Student: One glutamate stands out on this target's helix, paired with two of the nanobody's lysines at once. The target is small ribosomal subunit protein bS6 from an unclassified Candidatus Melainabacteria, and both chains are numbered sequentially, with no antibody scheme.

Target: MQKAPVKNLYEALIIIKPNLSDDDIEKNISQVESAIKNYGGNIVRIEEPVRRKFTHKIKSFKEGYYISFLFNAPPESPNTLKRTLIISDDVLRHVVLRREN

Starting nanobody: QVQLVESGGGSVQAGGSLRLSCAASGTIKFVKNLGWFRQAPGKEREGVAALNTKSGSTYYADSVKGRFTVSLDNAKNTVYLQMNSLKPEDTALYYCAASFYSSVVTINPEYYNYWGQGTQVTVSA

Predicted structure:
């Protein structure tokens, strides 16, 4: 019997630029989905994008779209995902947290 | 917030047809999938049909393939379920649901974020 890979439940919250077109917002969501899948994960749920104002400016923006991704992935995936998000021009902030299974 | 309101349910004899409608409103611009689900008394909710709002791709449960057709009117933000050749086994409360998941057209209910109140379909022998 083959040993099953260890996967944990994670939540990734990204904040993207507010002045993106609807198509660009969709492209950003799809890029995160693809990254999670490429790193051995599977999406559980994507929450509705929500536009919210910041307490303090982030990279000269006063607001952004908040998008949450719930997914299962190997333990190394959060660091690999964070690296992908850091270099994205549209992503202002990100947090990846482990959730209870 | 997405609001979904189903209509078009009713009673028909076996072999008949019904068309269900689901009017979507609210923050619908990010909705990627619209789906139809059903639940008969004492049974689990099951997926019936789903449609991707951008590509138009569809997915159907095996039990309804060839009999049911899902479609979308973007101008009215309304998804339809045309149900033909109805059987008593199709009797159920039918729900419309919306999902922001963009990679796959799916009838798995765990991917759906918002749900309507349902419309009853009753098919008599």
């Amino acid at each position: 019997m083959q040993k099953a890979p260890v996967k944990n439940l994670y939540e990734a919250l990204i904040i993207i630029k507010p002045n993106l077109s609807d198509d660009d917002i969709e492209k950003n969501i799809s890029q995160v989905e693809s990254a999670i899948k490429n790193y051995g994960g599977n999406i559980v749920r994507i929450e509705e994008p929500v536009r919210r104002k910041f307490t303090h400016k982030i990279k000269s923006f006063k607001e952004g779209y908040y998008i949450s991704f719930l997914f299962n992935a190997p333990p190394e995936s959060p660091n690999t995902l964070k690296r992908t998000l850091i270099i994205s021009d549209d992503v202002l902030r990100h947090v990846v947290l482990r959730r209870e299974n | 917030q997405v609001q979904l309101v189903e209509s078009g349910g009713g009673s028909v004899q076996a072999g008949g047809s019904l068309r269900l409608s689901c009017a979507a409103s609210g923050t619908i611009k990010f909705v990627k999938n619209l789906g139809w689900f059903r639940q008969a008394p004492g049974k689990e909710r099951e997926g019936v049909a789903a449609l991707n709002t951008k590509s138009g791709s569809t997915y159907y449960a095996d039990s309804v393939k060839g009999r049911f057709t899902v479609s979308l009117d973007n101008a009215k933000n309304t998804v339809y379920l045309q149900m033909n050749s109805l059987k008593p086994e199709d009797t159920a409360l039918y729900y419309c649901a919306a999902s922001f998941y963009s990679s796959v057209v799916t009838i798995n209910p765990e991917y759906y974020n918002y749900w309507g109140q349902g419309t009853q379909v009753t098919v008599s022998a």

Tutor: That is the target's E26, on a largely acidic site where a helix lies beside a strand, I43 to I46, and a loop, E47 to P49. The nanobody's CDR1 and CDR2 meet the helix, while CDR3 spans all three. Every structure and binding effect here is inferred by computation, not observed.

Student: Do Y101D and Y111F, both in CDR3, do anything to predicted binding?

Tutor: Yes, they weaken it. Y101 rests against target I43 and I46, while Y111 touches I43 and V44 and hydrogen-bonds to the I43 backbone. The mutant cannot be placed reliably, so its contacts are unknown, though aspartate seems ill suited to those isoleucines.

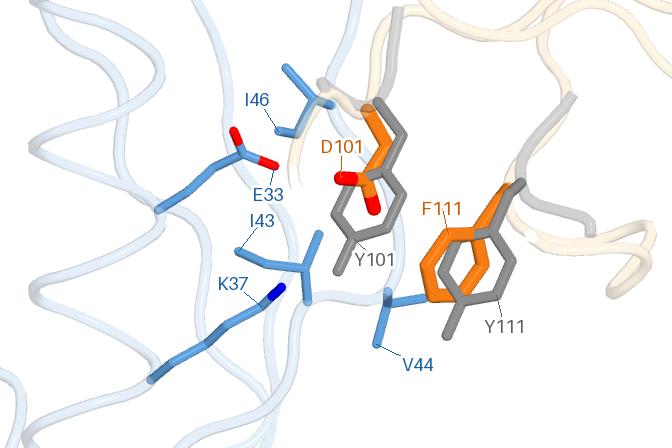
Y101D and Y111F near target I43, V44 and I46, with old side chains gray, new ones orange and target residues blue. Each close-up shows one of several predicted models, with close polar atoms joined by dashes; the description keeps to bonds found in a majority of the models.

Student: Gain, loss or no change from F100N with Y101F?

Tutor: A predicted loss. F100 normally lies against target E47 and E48, and losing its ring may cost that contact. The mutant's position is uncertain, however, and either mutation could be responsible.

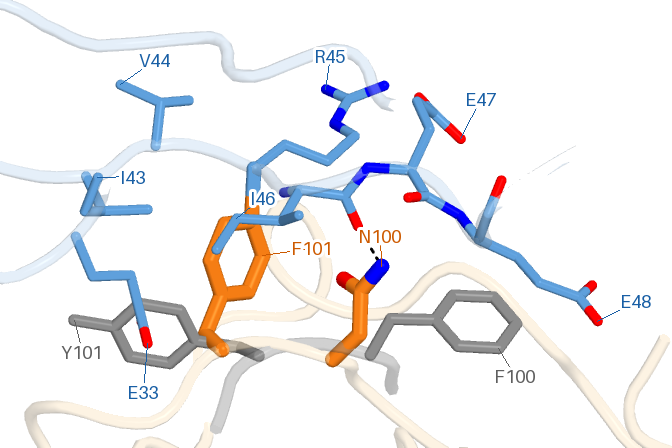
F100N and Y101F beside target residues I43 to E48.

Student: For binding, is Y101V an upgrade or a downgrade?

Tutor: A large predicted upgrade, and the new running best. Valine keeps the contacts with target I43 and I46 and adds R45. Elsewhere, binder T27 settles against target E48, and binder F30 against target I29. A compact, branched side chain probably fits this hydrophobic patch better than a ring.

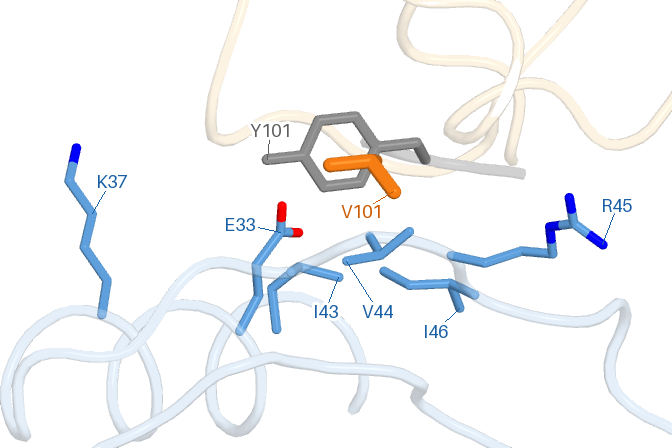
Y101V near target I43, R45 and I46.

Student: Does V104D, further along CDR3, affect binding at all?

Tutor: Yes, it is predicted to weaken it. Neither side chain touches the target steadily, but binder V101 loses target I46. The effect may be indirect, through loop shape or added negative charge near an acidic surface.

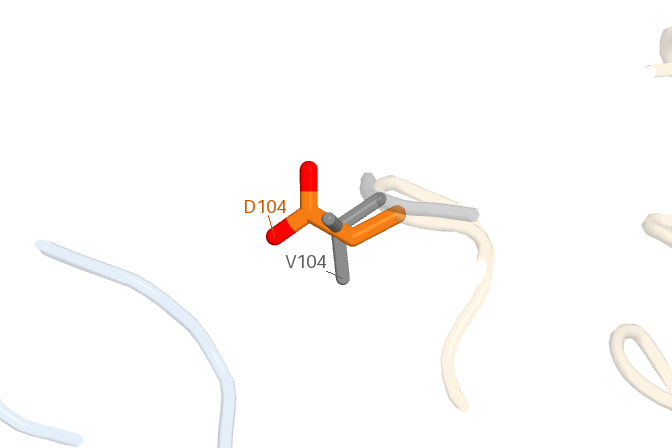
V104D, with no target residue near enough to draw.

Student: Gain, loss or no change from K32R in CDR1 with Y111T?

Tutor: A predicted gain, and both carry forward. Arginine keeps lysine's contact and salt bridge with target E26, while threonine only grazes V44 and R45, where tyrosine leaned on V44. Binder K54 regains a salt bridge to E26 and F100 reaches target P49, although the added T27 and F30 contacts lapse. Neither mutation can be credited alone.

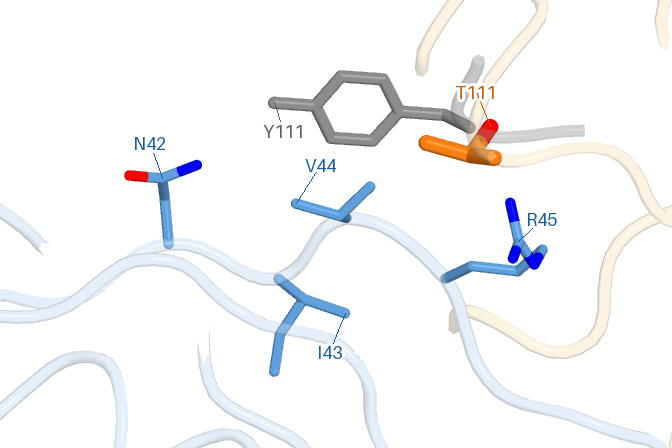
Y111T beside target N42, I43, V44 and R45.

Student: Is the K29R, S102Y mutant an upgrade or a downgrade?

Tutor: Neither; a predicted sideways move, so the running best stands. Binder R29 keeps the salt bridge to target D22 and adds a hydrogen bond to Y65, but sits less snugly on D22. Y102 retains the backbone hydrogen bond to target E33 and loses serine's side-chain one. These exchanges may cancel.

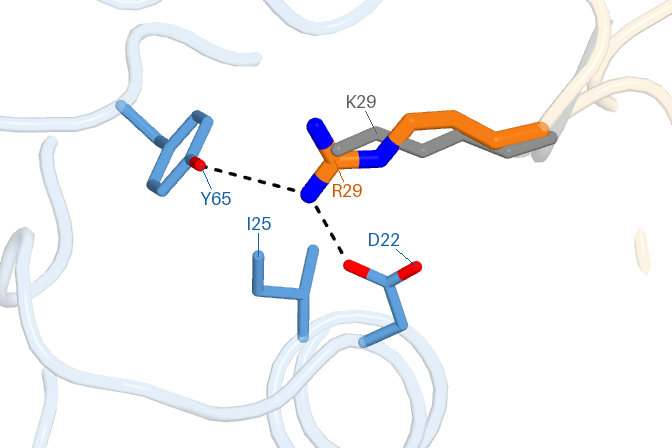
K29R near target D22, I25 and Y65.

Student: Do F30L and N33Q, in CDR1, change predicted binding?

Tutor: Yes, they strengthen it, and both join the running best. Leucine keeps phenylalanine's contacts with target I25, E26 and P49, giving up D22. Binder position 33 makes no steady contact either way. Binder S103 now rests on target K37 and Y114 on E48, though the K29 salt bridge to D22 goes. Leucine may fit better, but glutamine could help indirectly.

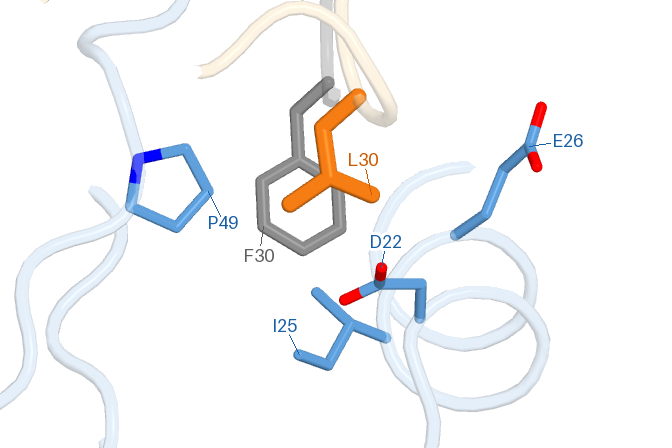
F30L among target D22, I25, E26 and P49.

Student: Gain, loss or no change from R32L with S102Y?

Tutor: A large predicted loss. Leucine touches target E26 and I29 but cannot form the salt bridge. Y102 adds contact with target S30, while binder S103 lets go of K37. Since S102Y was tolerated in an earlier pair, the missing charge is the likelier cause.

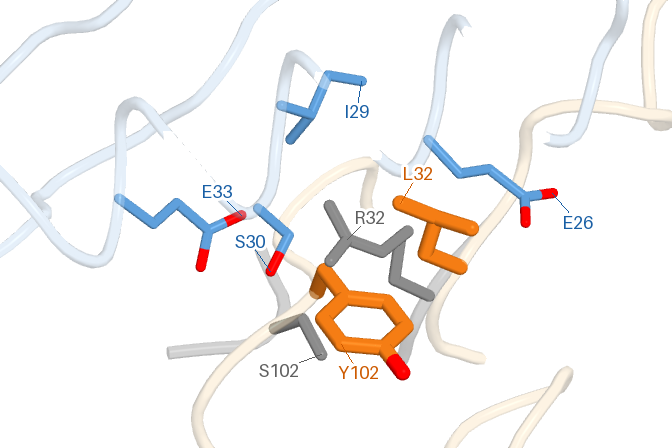
R32L and S102Y near target E26, I29, S30 and E33.

Student: Is S102R with S103E an upgrade or a downgrade?

Tutor: A predicted downgrade. R102 forms a new salt bridge with target E26, and E103 one with K37. But binder K54 loses its bridge to E26, R32 loses close contact there, and serine's side-chain bond to target E33 disappears. The new pairs may simply displace useful ones.

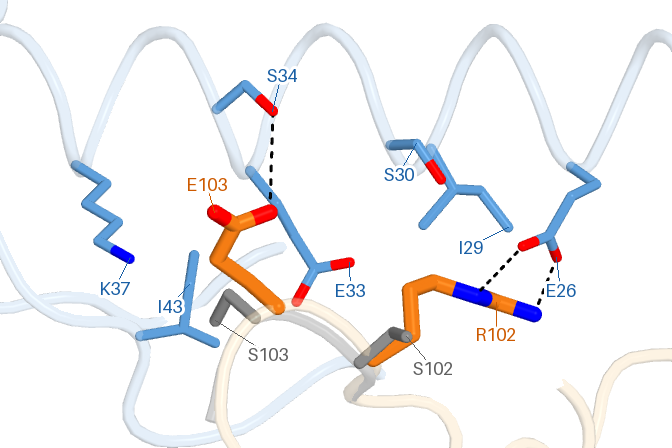
S102R and S103E near target E26, I29, E33, S34 and K37.

Student: Do R32Y and T111Q do anything to binding?

Tutor: Yes, the prediction is much weaker. Tyrosine touches target E26 without a salt bridge, and binder K54 switches to D23. Position 111 moves its hydrogen bond from the target's V44 backbone to that of I43, and V101 loses I43 and R45. Both helix and strand contacts seem to suffer.

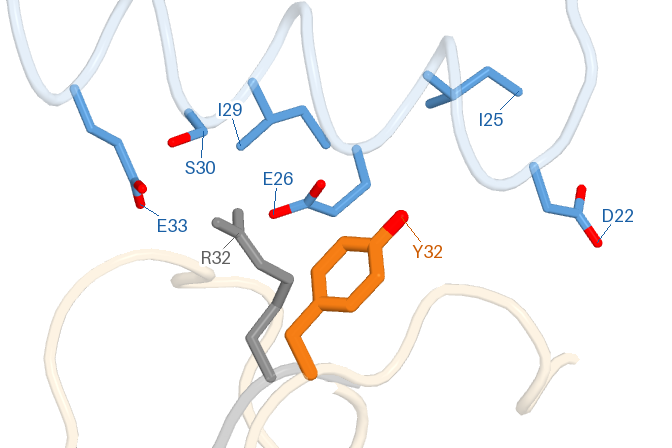
R32Y near target E26, I29 and S30.

Student: Gain, loss or no change from S102Y with N113S?

Tutor: A large predicted loss, with no dependable placement of the mutant. Binder N113 normally hydrogen-bonds to target E47 and the I46 backbone. Serine may be too short to do both, though Y102 could contribute.

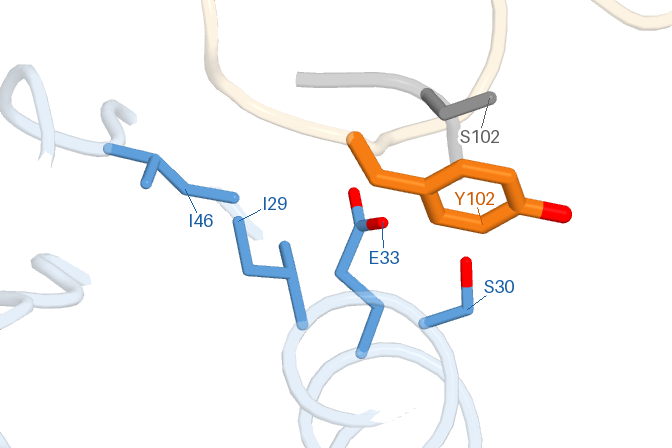
S102Y near target I29, S30, E33 and I46, with the mutant overlaid on the earlier pose.

Student: Is R32W with F100W an upgrade or a downgrade?

Tutor: A steep predicted downgrade. W32 touches target E26 but offers no charge. W100 adds P49 to phenylalanine's contacts with target I46 and E48, yet binder L30 loses I25 and P49. The larger rings may crowd CDR1.

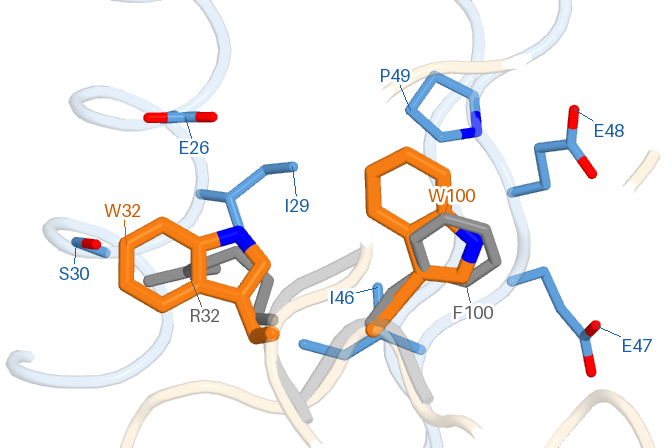
R32W and F100W near target E26, I46, E48 and P49.

Student: Do R32L and Y112W affect predicted binding?

Tutor: Yes, they weaken it greatly. Leucine again trades the salt bridge to target E26 for contact with I29, and binder K54 loses its bridge too. W112 only brushes target R45, where Y112 made a backbone hydrogen bond. Either change could matter.

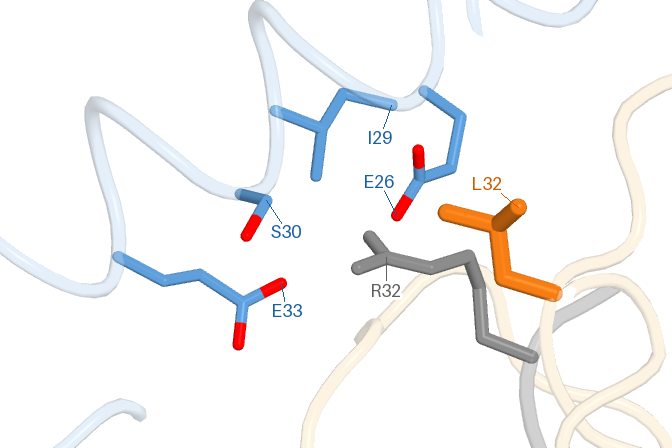
R32L near target E26, I29, S30 and E33.

Student: Gain, loss or no change from Y112Q alone?

Tutor: A large predicted loss. The backbone bond to target R45 survives, so this residue's own contacts don't explain it. Binder S103 loses its hydrogen bonds to E33, and K54 its bridge to E26, suggesting that the tyrosine helps hold CDR3 in shape.

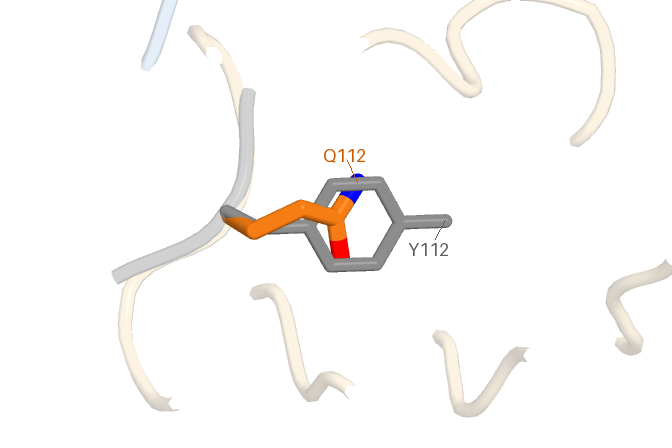
Y112Q, with no target residue within drawing range.

Student: Is L30F with V101F an upgrade or a downgrade?

Tutor: A large predicted downgrade. Binder F30 swaps target E26 for D22. F101 keeps I46 but leaves I43 and R45 for target E26, I29 and P49, while binder R32 loses close contact with E26. That fits the idea that a ring is too bulky at 101, though two mutations are involved.

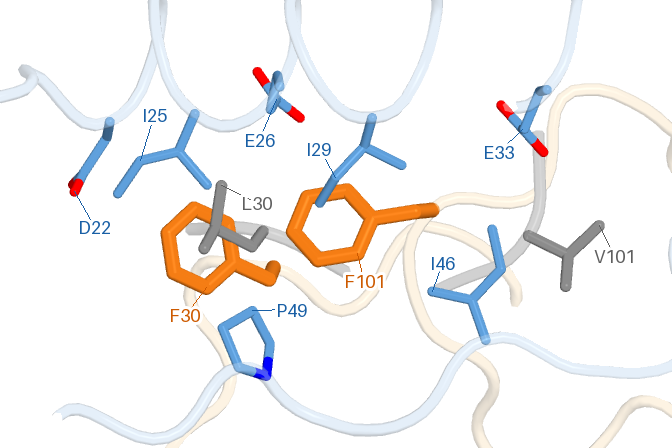
L30F and V101F near target I25, E26, I29, I46 and P49.

Student: Does N113K do anything to binding?

Tutor: Yes, it is predicted to weaken it sharply. Lysine forms a salt bridge with target E48 but gives up asparagine's bonds to E47 and the I46 backbone, and the binder shifts position. Those directional bonds seem to matter more than an added charge.

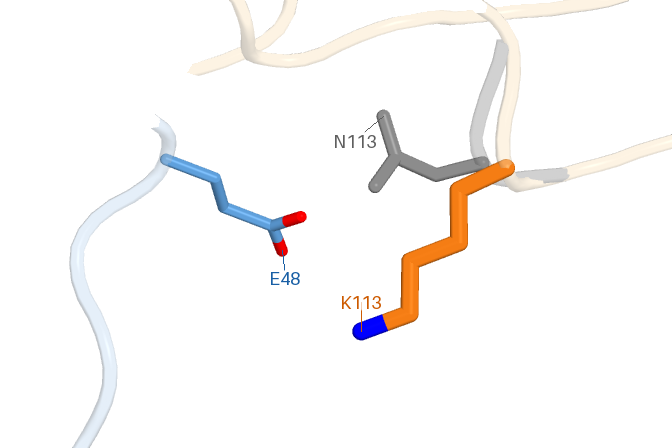
N113K near target E48, with the old binder overlaid on the new pose.

Student: Gain, loss or no change from L30N with F100S?

Tutor: A large predicted loss. Binder L30 covers target I25, E26 and P49, and F100 covers I46 and E48. Small polar replacements probably give up hydrophobic contact, but the mutant's pose is too uncertain to tell.

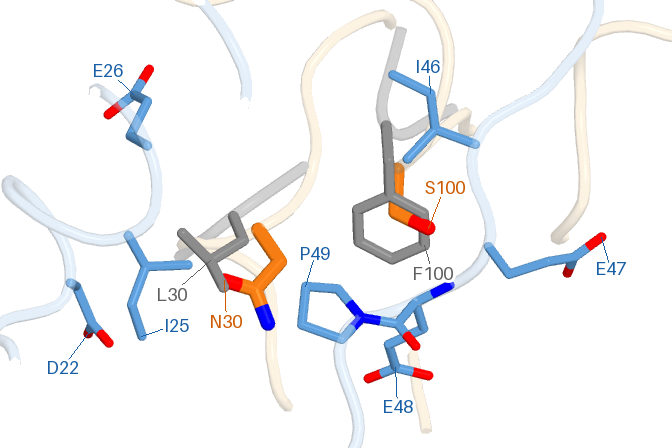
L30N and F100S near target I25, I46, E48 and P49, with the mutant overlaid on the earlier pose.

Student: Is R32H with N113R an upgrade or a downgrade?

Tutor: A big predicted downgrade. Histidine scarcely reaches target E26 and makes no salt bridge. R113 pairs with target E47 but loses the bond to the I46 backbone. Both echo earlier losses at these positions.

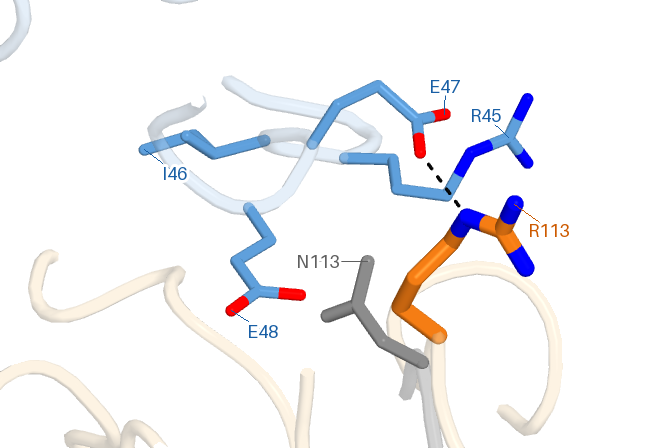
N113R beside target R45, I46, E47 and E48.

Student: Do S103G and Y112L change predicted binding?

Tutor: Yes, they weaken it markedly. Glycine loses serine's hydrogen bonds and close contacts with target E33 and K37. L112 keeps the backbone bond to R45, but its neighbours T111 and N113 lose bonds to target V44 and E47, again hinting at a structural role for tyrosine.

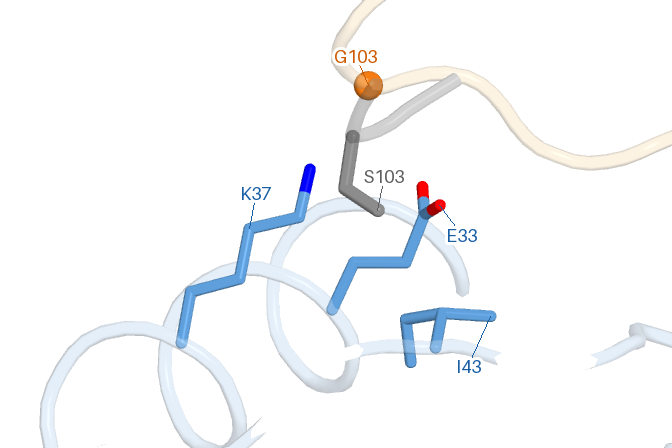
S103G near target E33, K37 and I43.

Student: Which design comes out best overall?

Tutor: The one carrying F30L, K32R, N33Q, Y101V and Y111T. It has a confidently modelled interface and is predicted to bind far better than the start.

Final nanobody: QVQLVESGGGSVQAGGSLRLSCAASGTIKLVRQLGWFRQAPGKEREGVAALNTKSGSTYYADSVKGRFTVSLDNAKNTVYLQMNSLKPEDTALYYCAASFVSSVVTINPETYNYWGQGTQVTVSA

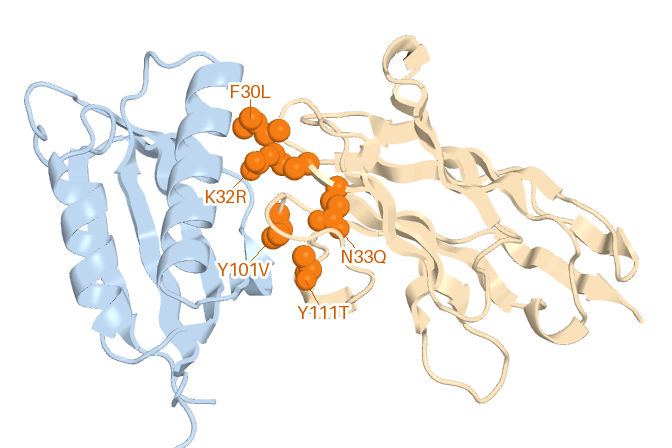
The whole final complex, target pale blue and binder pale orange, with side chains that differ from the start as orange spheres.

Student: So what does this target want from a binder?

Tutor: On the helix, the predictions favor positive charges at binder positions 32 and 54 facing target E26, and serine at 103 for E33 and K37. They favor compact hydrophobic residues nearby: valine at 101 for target I43, R45 and I46, the clearest single gain, and leucine at 30 for I25 and P49. Along the strand and loop, they favor phenylalanine at 100, threonine at 111, tyrosine at 112 and asparagine at 113, the last three hydrogen-bonding along V44 to E47.

They disfavor rings at 101, aspartate at 104, small polar residues at 100, and replacing Y112 or N113. Losing the charge at 32 also looks costly, though that, like several of these lessons, rests on paired mutations. And although the site is acidic, an extra salt bridge is not predicted to pay when it displaces existing contacts.